The target was a bacterial protein, the cytotoxic translational repressor of a toxin-antitoxin stability system.

Target sequence: MYVVRLTRQAEKQKEKLPEKVKGALLFLLHEISRSGPVRGDWTNYGKLAPKRHHCHIKKGKPTYIAVWQEMGGEVRLVEITYVGTHEKAPY

Starting antibody Fv (each chain numbered sequentially, with H: for heavy, L: for light and no prefix for target residues): VH: QVQLQQSGPRLVRPSQTLSLTCAISGDSITSSGTLWNWIRQSPSRGLEWLGYTYQRSSWSNDYAVSVKSRITVNPDTSRNQFTLQLNSVTPEDTALYYCARFQVLDSNLYWGQGTLVTVSS VL: QSALTQPASVSGSPGQSITISCTGTSSSFGLGNFVSWYQQHPDKAPKVLLYYVKKRASGVSSRFSGSKSGNTASLTISGLQAEDQADYHCSSLDSSLRWVFGGGTKLTVL

Co-folded model of the target and the binder:
Amino acid sequence: MYVVRLTRQAEKQKEKLPEKVKGALLFLLHEISRSGPVRGDWTNYGKLAPKRHHCHIKKGKPTYIAVWQEMGGEVRLVEITYVGTHEKAPY
Amino acid sequence: QVQLQQSGPRLVRPSQTLSLTCAISGDSITSSGTLWNWIRQSPSRGLEWLGYTYQRSSWSNDYAVSVKSRITVNPDTSRNQFTLQLNSVTPEDTALYYCARFQVLDSNLYWGQGTLVTVSS
Amino acid sequence: QSALTQPASVSGSPGQSITISCTGTSSSFGLGNFVSWYQQHPDKAPKVLLYYVKKRASGVSSRFSGSKSGNTASLTISGLQAEDQADYHCSSLDSSLRWVFGGGTKLTVL
Repeated sequence: MYVVRLTRQAEKQKEKLPEKVKGALLFLLHEISRSGPVRGDWTNYGKLAPKRHHCHIKKGKPTYIAVWQEMGGEVRLVEITYVGTHEKAPY
Repeated sequence: QVQLQQSGPRLVRPSQTLSLTCAISGDSITSSGTLWNWIRQSPSRGLEWLGYTYQRSSWSNDYAVSVKSRITVNPDTSRNQFTLQLNSVTPEDTALYYCARFQVLDSNLYWGQGTLVTVSS
Repeated sequence: QSALTQPASVSGSPGQSITISCTGTSSSFGLGNFVSWYQQHPDKAPKVLLYYVKKRASGVSSRFSGSKSGNTASLTISGLQAEDQADYHCSSLDSSLRWVFGGGTKLTVL
């Protein structure tokens, strides 16, 4: 089981999301927590770096995406570093 | 219109397994973003979520900590239904049991009719 | 005990407004957006009134409204009517991504 947290910036981004997009994010967090950071069955999932991942959480106009990072150390920790529109994605 | 129809025995003896079935009409058990839940209600504990199953690529489950060692929720895609199995029951498991559909994207929760299960010698 | 705390009972007269509280912790409320309220009449299954804190389910009267401030969610019923006499439950998705319920509130309309 992984510990999943949002960065302070990602928390603010989450609060601005439409409610249905928050629902989709919830499932992503749950699956990462239970089964780890590789989410290949999520739309447009890919690695941005060896321990940095992204996917689409809701397709549409706009499309919403999430970016997350595996953190080193003794704890299996994953941080959500971005959640928001594809247009403003940090990649 | 989604409908949930529950079935199963209403009396179970202590130490046995409680088994209930929830048949789904108007939706598919494989419906994306849908949680298939079991919830129970008793005078002493009120409403208590027990667990759910859902499918994305494969079937996944999550269960309440209080029953995790004794519970299984199983999908049956061929019959469009899901089941609750609760092992090693005691009189404290006497409750009104509900199945419920929760769709994450539209946040609809739809409840079955309820089944009162009594655990008694 | 319940992860969410509700008063055991509340009462009001026809035409009045009443508010039912649902108090938890940041852990009990998790992401804070999956707060739901259910109405349950005797011998009936719970019926969803509100979800996403304040959004009304289809067919639910505008007399029902919801809010959340900090670790307290609230259901307000305005223009109280005899048929509002029922049990009311709150629920949330907690920080472990599991559903939790309040202990329930019996509303009596006097």

Every structure and effect on binding here is a model's prediction, presumably a reasonable guess but never measured.

## Trial 1: L:Leu31Phe and L:Asp94Ala

I'd call L:Leu31Phe with L:Asp94Ala a predicted loser for binding the target. The pair put an aromatic ring in CDR-L1 and removed a negative charge from CDR-L3. Neither the variant nor the starting antibody could be placed reliably on the target, so contacts could not explain the loss. The starting antibody remained the working design.

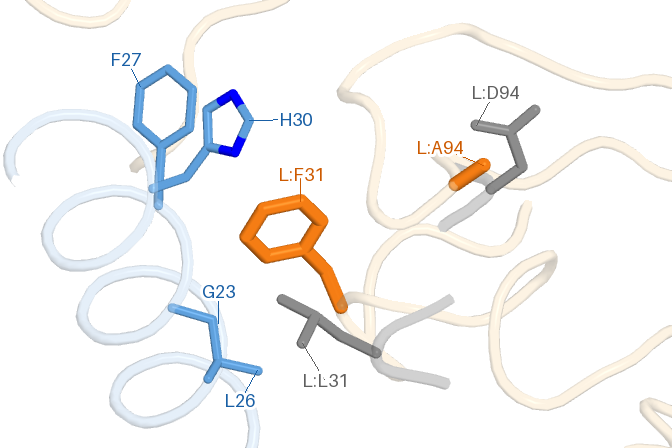
L:Leu31Phe and L:Asp94Ala near target Leu26, Phe27 and His30, with the old binder laid onto the new pose, old side chains gray, new ones orange and target residues blue. Here and below, any dashes link polar atoms that lie close in one sampled model; some don't hold up in repeat predictions, and the text doesn't count them.

## Trial 2: H:Arg56Gln and L:Leu31Ile

H:Arg56Gln with L:Leu31Ile was predicted to be unfavorable for binding. CDR-H2 traded a positive charge for a neutral amide, while the CDR-L1 side chain stayed hydrophobic but branched closer to the backbone. The binding geometry remained uncertain, and both edits were dropped.

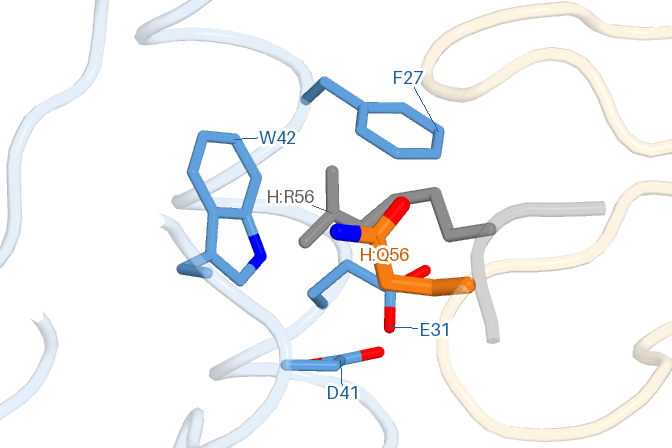
H:Arg56Gln with target Phe27, Glu31, Asp41 and Trp42.

## Trial 3: H:Tyr54Leu and H:Leu105Trp

The computed binding call for H:Tyr54Leu with H:Leu105Trp was essentially no change. CDR-H2 lost an aromatic side chain and CDR-H3 gained a large one. Without a trustworthy complex, I could not tell whether the edits cancelled or simply mattered little. Neither was kept.

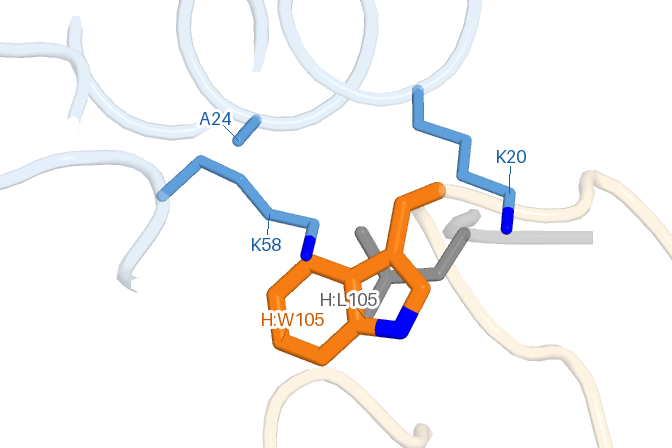
H:Leu105Trp with target Lys20, Ala24 and Lys58.

## Trial 4: H:Arg56Trp and L:Asn33Tyr

I'd call H:Arg56Trp with L:Asn33Tyr a loser for modelled binding. Large aromatics, here in CDR-H2 and CDR-L1, can bury plenty of surface when they meet a complementary patch. No convincing fit emerged, and the working design stood.

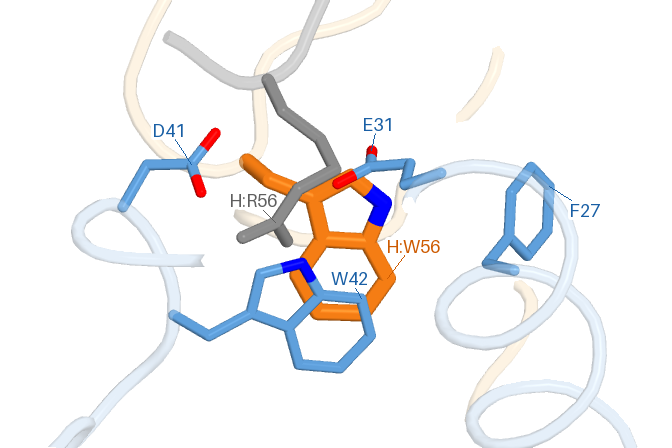
H:Arg56Trp with target Phe27, Glu31, Asp41 and Trp42.

## Trial 5: L:Leu97Pro

L:Leu97Pro was unfavorable for predicted binding and was set aside. Proline shortened this CDR-L3 side chain, restricted the backbone and removed its amide hydrogen. With neither version docked convincingly, I could not say which of these mattered.

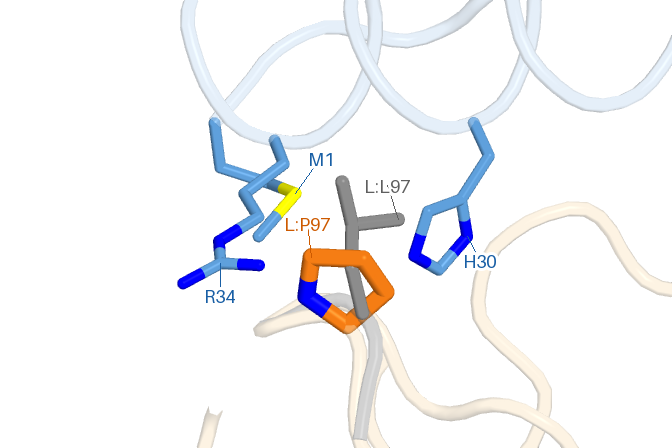
L:Leu97Pro with target Met1, His30 and Arg34, the old binder superposed on the new pose.

## Trial 6: H:Arg56Val and L:Phe34Ile

The modelled binding call for H:Arg56Val with L:Phe34Ile was a loss. Smaller, beta-branched hydrophobic residues replaced a charge in CDR-H2 and a ring in CDR-L1. There were no dependable contacts to interpret, and the pair was discarded.

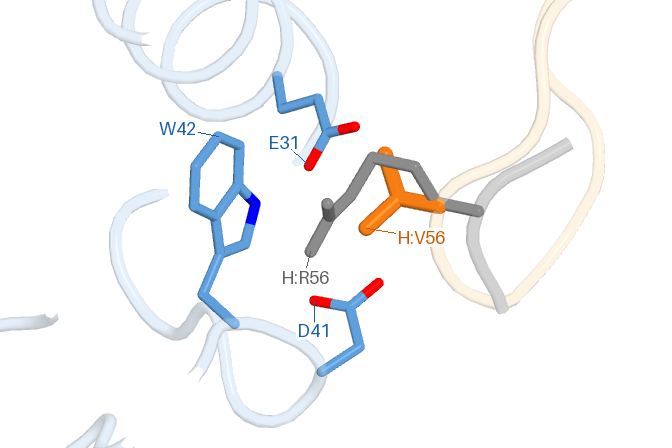
H:Arg56Val with target Glu31, Asp41 and Trp42.

## Trial 7: H:Arg56Leu and H:Ser58Lys

I'd call H:Arg56Leu with H:Ser58Lys a loser on predicted binding. In effect, the positive charge moved two residues along CDR-H2 and left a hydrophobic side chain behind. The antibody still had no well-defined position on the target, and neither edit went forward.

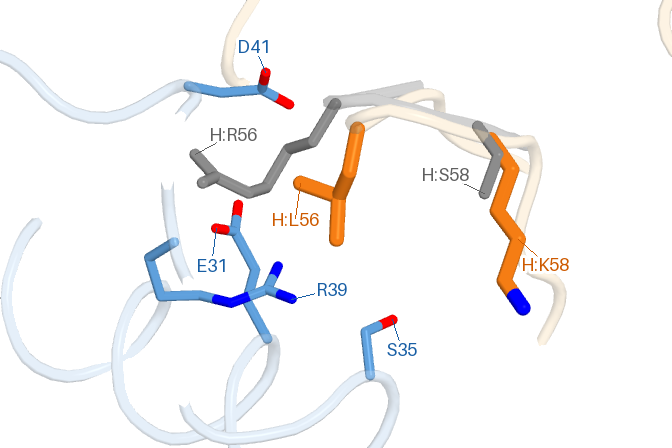
H:Arg56Leu and H:Ser58Lys with target Glu31, Ser35, Arg39 and Asp41, the old binder laid onto the new pose.

## Trial 8: H:Ser60Lys

H:Ser60Lys was roughly neutral for computed binding. A long, positively charged side chain replaced a small hydroxyl-bearing one in CDR-H2 without clarifying how the antibody sat. The working design kept its serine.

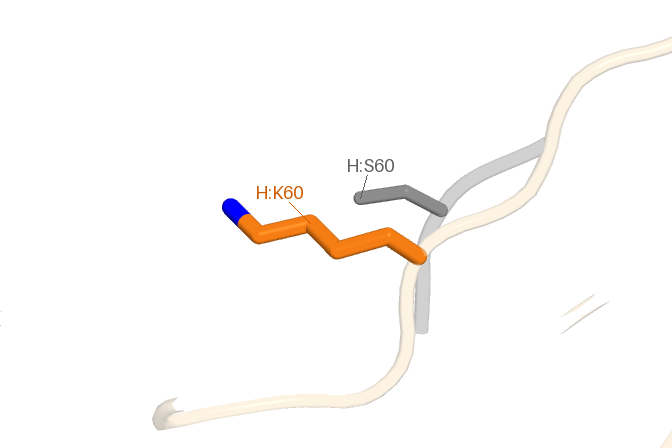
H:Ser60Lys, with no target residue near enough to draw.

## Trial 9: H:Arg56Lys and H:Ser58Lys

For H:Arg56Lys with H:Ser58Lys, the predicted binding call was a loss. This pair preserved the charge at H:56 and added another nearby, so extra positive charge in CDR-H2 was apparently not enough. The interface stayed unresolved, and both edits were dropped.

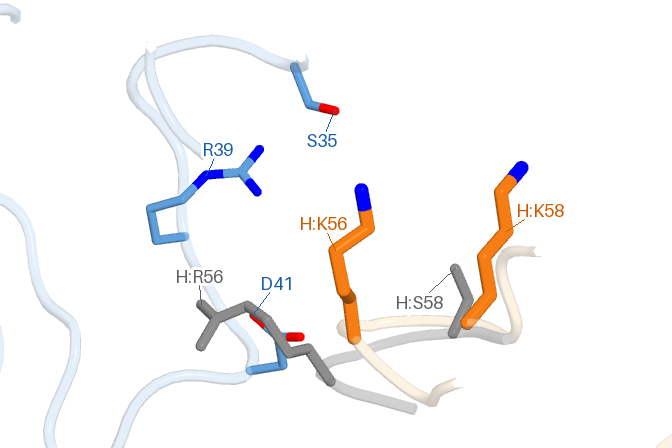
H:Arg56Lys and H:Ser58Lys with target Ser35, Arg39 and Asp41, the old binder superposed on the new pose.

## Trial 10: H:Arg56Tyr and H:Asn61Tyr

I'd call H:Arg56Tyr with H:Asn61Tyr a computed loser for binding. Each tyrosine offered CDR-H2 a ring for packing and a hydroxyl for hydrogen bonding, but the model found no credible arrangement on the target. The working design was unchanged.

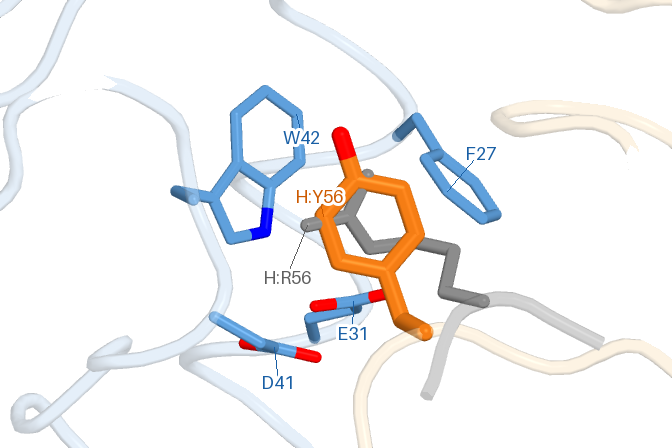
H:Arg56Tyr with target Phe27, Glu31, Asp41 and Trp42.

## Trial 11: H:Arg56Tyr and H:Asp106Gln

H:Arg56Tyr with H:Asp106Gln was predicted to be unfavorable for binding and was not kept. This time the tyrosine came with the removal of a negative charge from CDR-H3, and placement was again too uncertain to explain the result. Because H:Arg56 had always changed alongside another residue, none of the losses could be pinned on it alone.

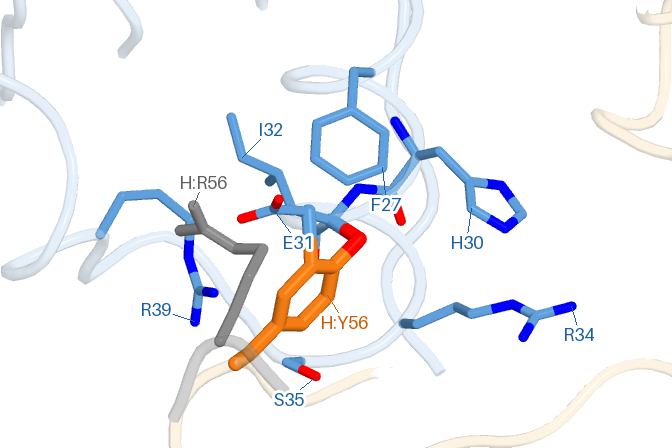
H:Arg56Tyr with target Phe27, His30, Glu31, Arg34 and their neighbors, the old binder laid onto the new pose.

## Trial 12: H:Val104Ser

The computed binding call for H:Val104Ser was a gain, and this variant became the working design. With valine there had been no reliable complex. With serine the antibody settled against a helical face of the target, where H:Ser104 in CDR-H3 just grazed Glu19 and Gly23.

Such light contact hardly explained the gain by itself. My inference was that a small polar residue let the loop approach the helix near Gly23, where the lack of a side chain leaves the backbone accessible.

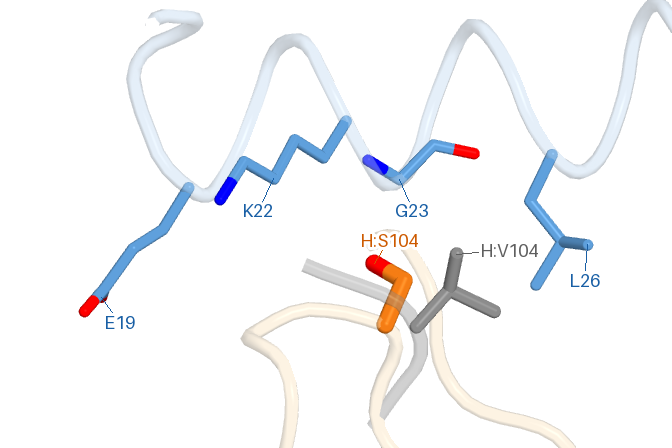
H:Val104Ser with target Glu19, Lys22, Gly23 and Leu26, the old binder superposed on the new pose.

## Trial 13: H:Leu105Asn and L:Leu97Ser

I'd call H:Leu105Asn with L:Leu97Ser a predicted loser for binding. In the working design, H:Leu105 brushed Glu19 and Lys20, while L:Leu97 rested against Leu29 and His30. With both made polar, the model could no longer place the antibody reliably. Lost hydrophobic packing was a plausible cause, though either edit could have been responsible. Both leucines stayed.

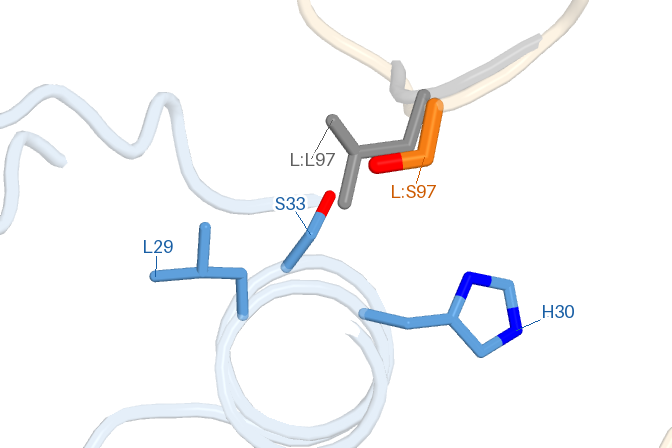
L:Leu97Ser with target Leu29, His30 and Ser33, the variant laid onto the earlier design's pose.

## Trial 14: H:Gly33Met and L:Leu97Pro

H:Gly33Met with L:Leu97Pro was favorable for predicted binding, and both entered the working design. H:Gly33 in CDR-H1 had only skimmed Gly23 and Phe27, whereas methionine packed against Ala24, Phe27 and Trp42, a nonpolar patch suited to its flexible side chain. At L:97, the packing shifted from Leu29 and His30 to His30 and Ser33. Elsewhere, H:Ser104 came against Phe27, and L:Leu31 gained packing on Leu29 and a hydrogen bond from its backbone to Lys14.

It was tempting to credit the methionine, since the proline had lost alone in trial 5. But that was in a different background, and nothing here separated the two edits.

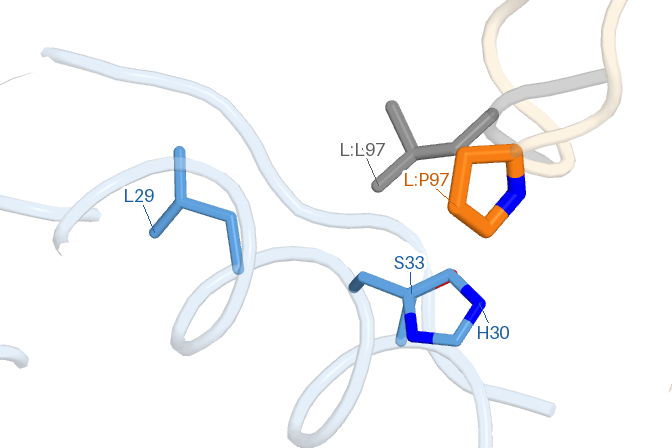
L:Leu97Pro with target Leu29, His30 and Ser33.

## Trial 15: H:Arg56His and L:Tyr52Trp

The modelled binding call for H:Arg56His with L:Tyr52Trp was a large gain, and both were carried forward. H:Arg56 had lain against Glu31 and Trp42 and formed salt bridges with Glu31 and Asp41. Histidine gave up the bridges but nestled among Phe27, Glu31, Asp41 and Trp42, hydrogen bonding to Glu31 and the Asp41 backbone. A compact polar ring seemed to suit this mixed aromatic and acidic site.

In CDR-L2, L:Tyr52 had leaned on Glu19. Tryptophan instead lay against Lys14, Lys22 and Leu26, presumably using the lysines' aliphatic stems as a packing surface. Elsewhere, H:Ser104 gained a hydrogen bond to the Phe27 backbone, H:Asp106 formed a salt bridge with Lys20, and L:Leu31 reached His30. H:Asp62 lost its packing on Arg34, and the hydrogen bonds from L:Leu31 to Lys14 and L:Asn33 to Glu15 disappeared. With so broad a rearrangement, I could only credit the pair.

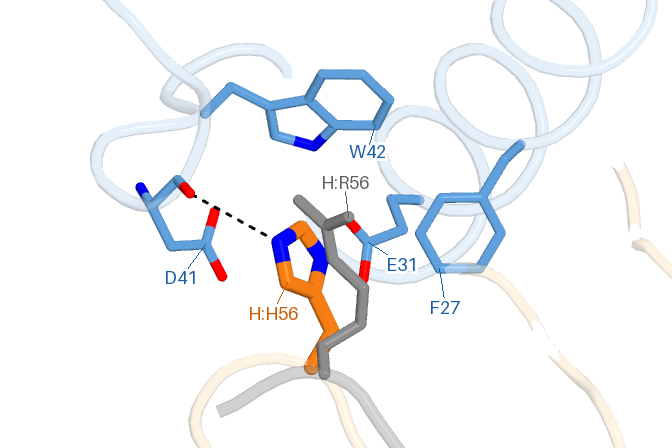
H:Arg56His with target Phe27, Glu31, Asp41 and Trp42.

## Trial 16: H:Asn61Gln

I'd call H:Asn61Gln about neutral for predicted binding. Both residues hydrogen bonded to Arg34 through their backbone, which probably made the extra methylene matter little. H:Leu35 gained packing on His30, as did H:Tyr54 on Glu31 and Arg34. Meanwhile H:Tyr52 lost its packing on His30, and H:His56 lost both its packing and its hydrogen bond with Glu31. These shifts apparently balanced, and the working design kept asparagine.

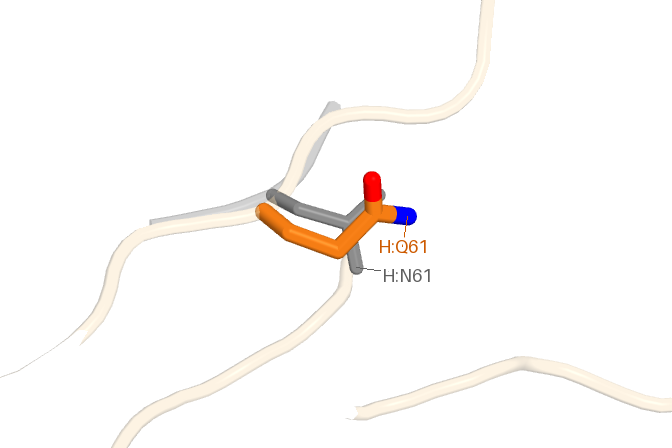
H:Asn61Gln, with no target residue close enough to show.

## Trial 17: H:Ser104Met and L:Leu93Ala

H:Ser104Met with L:Leu93Ala was predicted to be strongly unfavorable for binding and was rejected. H:Ser104 had packed against Phe27 and hydrogen bonded to the backbones of Gly23 and Phe27. Methionine lay against Leu26 and Phe27 but made neither bond. In CDR-L3, L:Leu93 had packed against Leu26, while alanine had no consistent target contact.

H:Phe102 also came off Leu26, and H:His56 lost its hold on Asp41. New contacts did not make up the difference: H:Tyr54 hydrogen bonded to His30, H:Ser57 met Asp41, and H:Asp62 formed a salt bridge with Arg34. I suspected both the lost backbone bonds and the disrupted packing around Leu26, but could not divide the blame.

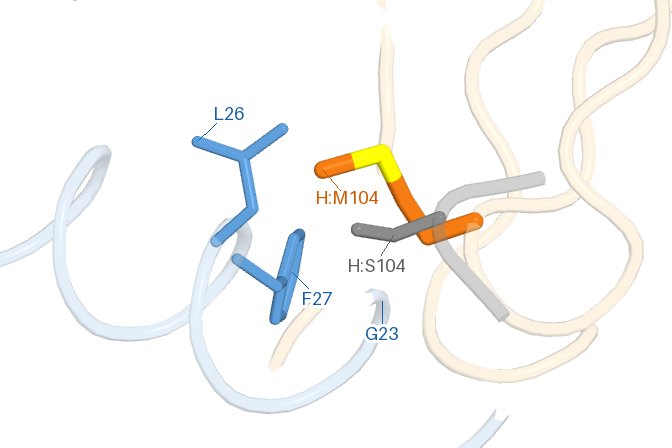
H:Ser104Met with target Gly23, Leu26 and Phe27.

## What the target wants from a binder

The best design was the one from trial 15, predicted to bind far better than the start and with a confidently modelled interface. It carried H:Gly33Met, H:Arg56His, H:Val104Ser, L:Tyr52Trp and L:Leu97Pro.

Final sequence: VH: QVQLQQSGPRLVRPSQTLSLTCAISGDSITSSMTLWNWIRQSPSRGLEWLGYTYQHSSWSNDYAVSVKSRITVNPDTSRNQFTLQLNSVTPEDTALYYCARFQSLDSNLYWGQGTLVTVSS VL: QSALTQPASVSGSPGQSITISCTGTSSSFGLGNFVSWYQQHPDKAPKVLLYWVKKRASGVSSRFSGSKSGNTASLTISGLQAEDQADYHCSSLDSSPRWVFGGGTKLTVL

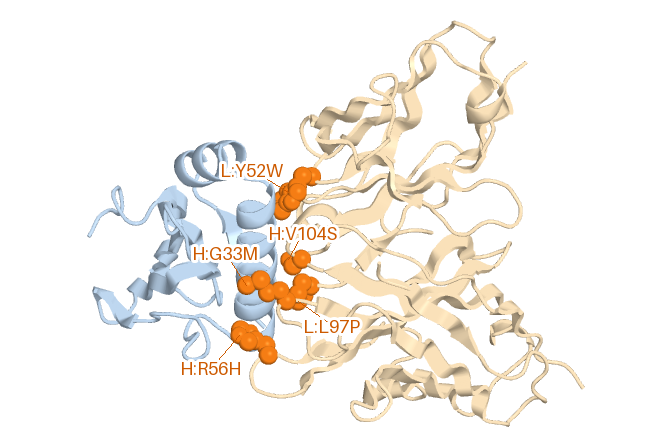
The whole final complex, with the target pale blue, the binder pale orange and side chains that differ from the start as orange spheres.

The predictions favored hydrophobic cover for the target's helical face, with a small hydrogen-bonding side chain at H:104 against the backbone of Gly23 and Phe27. That serine was the only edit to give a gain on its own. Around it, L:Leu31, L:Phe34, L:Leu93, H:Phe102 and the broad ring of L:Trp52 surrounded Leu26. The paired gains pointed to a flexible nonpolar residue at H:33 for Ala24, Phe27 and Trp42, a compact polar ring at H:56 beside Glu31 and Asp41, and a nonpolar residue at L:97 against His30.

Polar partners completed the modelled interface. H:Asp106 paired with Lys20 and L:Lys55 with Glu19, while H:Tyr52 hydrogen bonded to His30 and Arg34, and H:Tyr54 to Glu31.

The predictions argued against a bulkier, nonpolar H:104 together with a trimmed L:93, and against making both H:105 and L:97 polar. Glutamine, lysine, aliphatic residues and larger aromatics at H:56 also fared poorly, though only in paired edits made before the antibody had a reliable position on the target.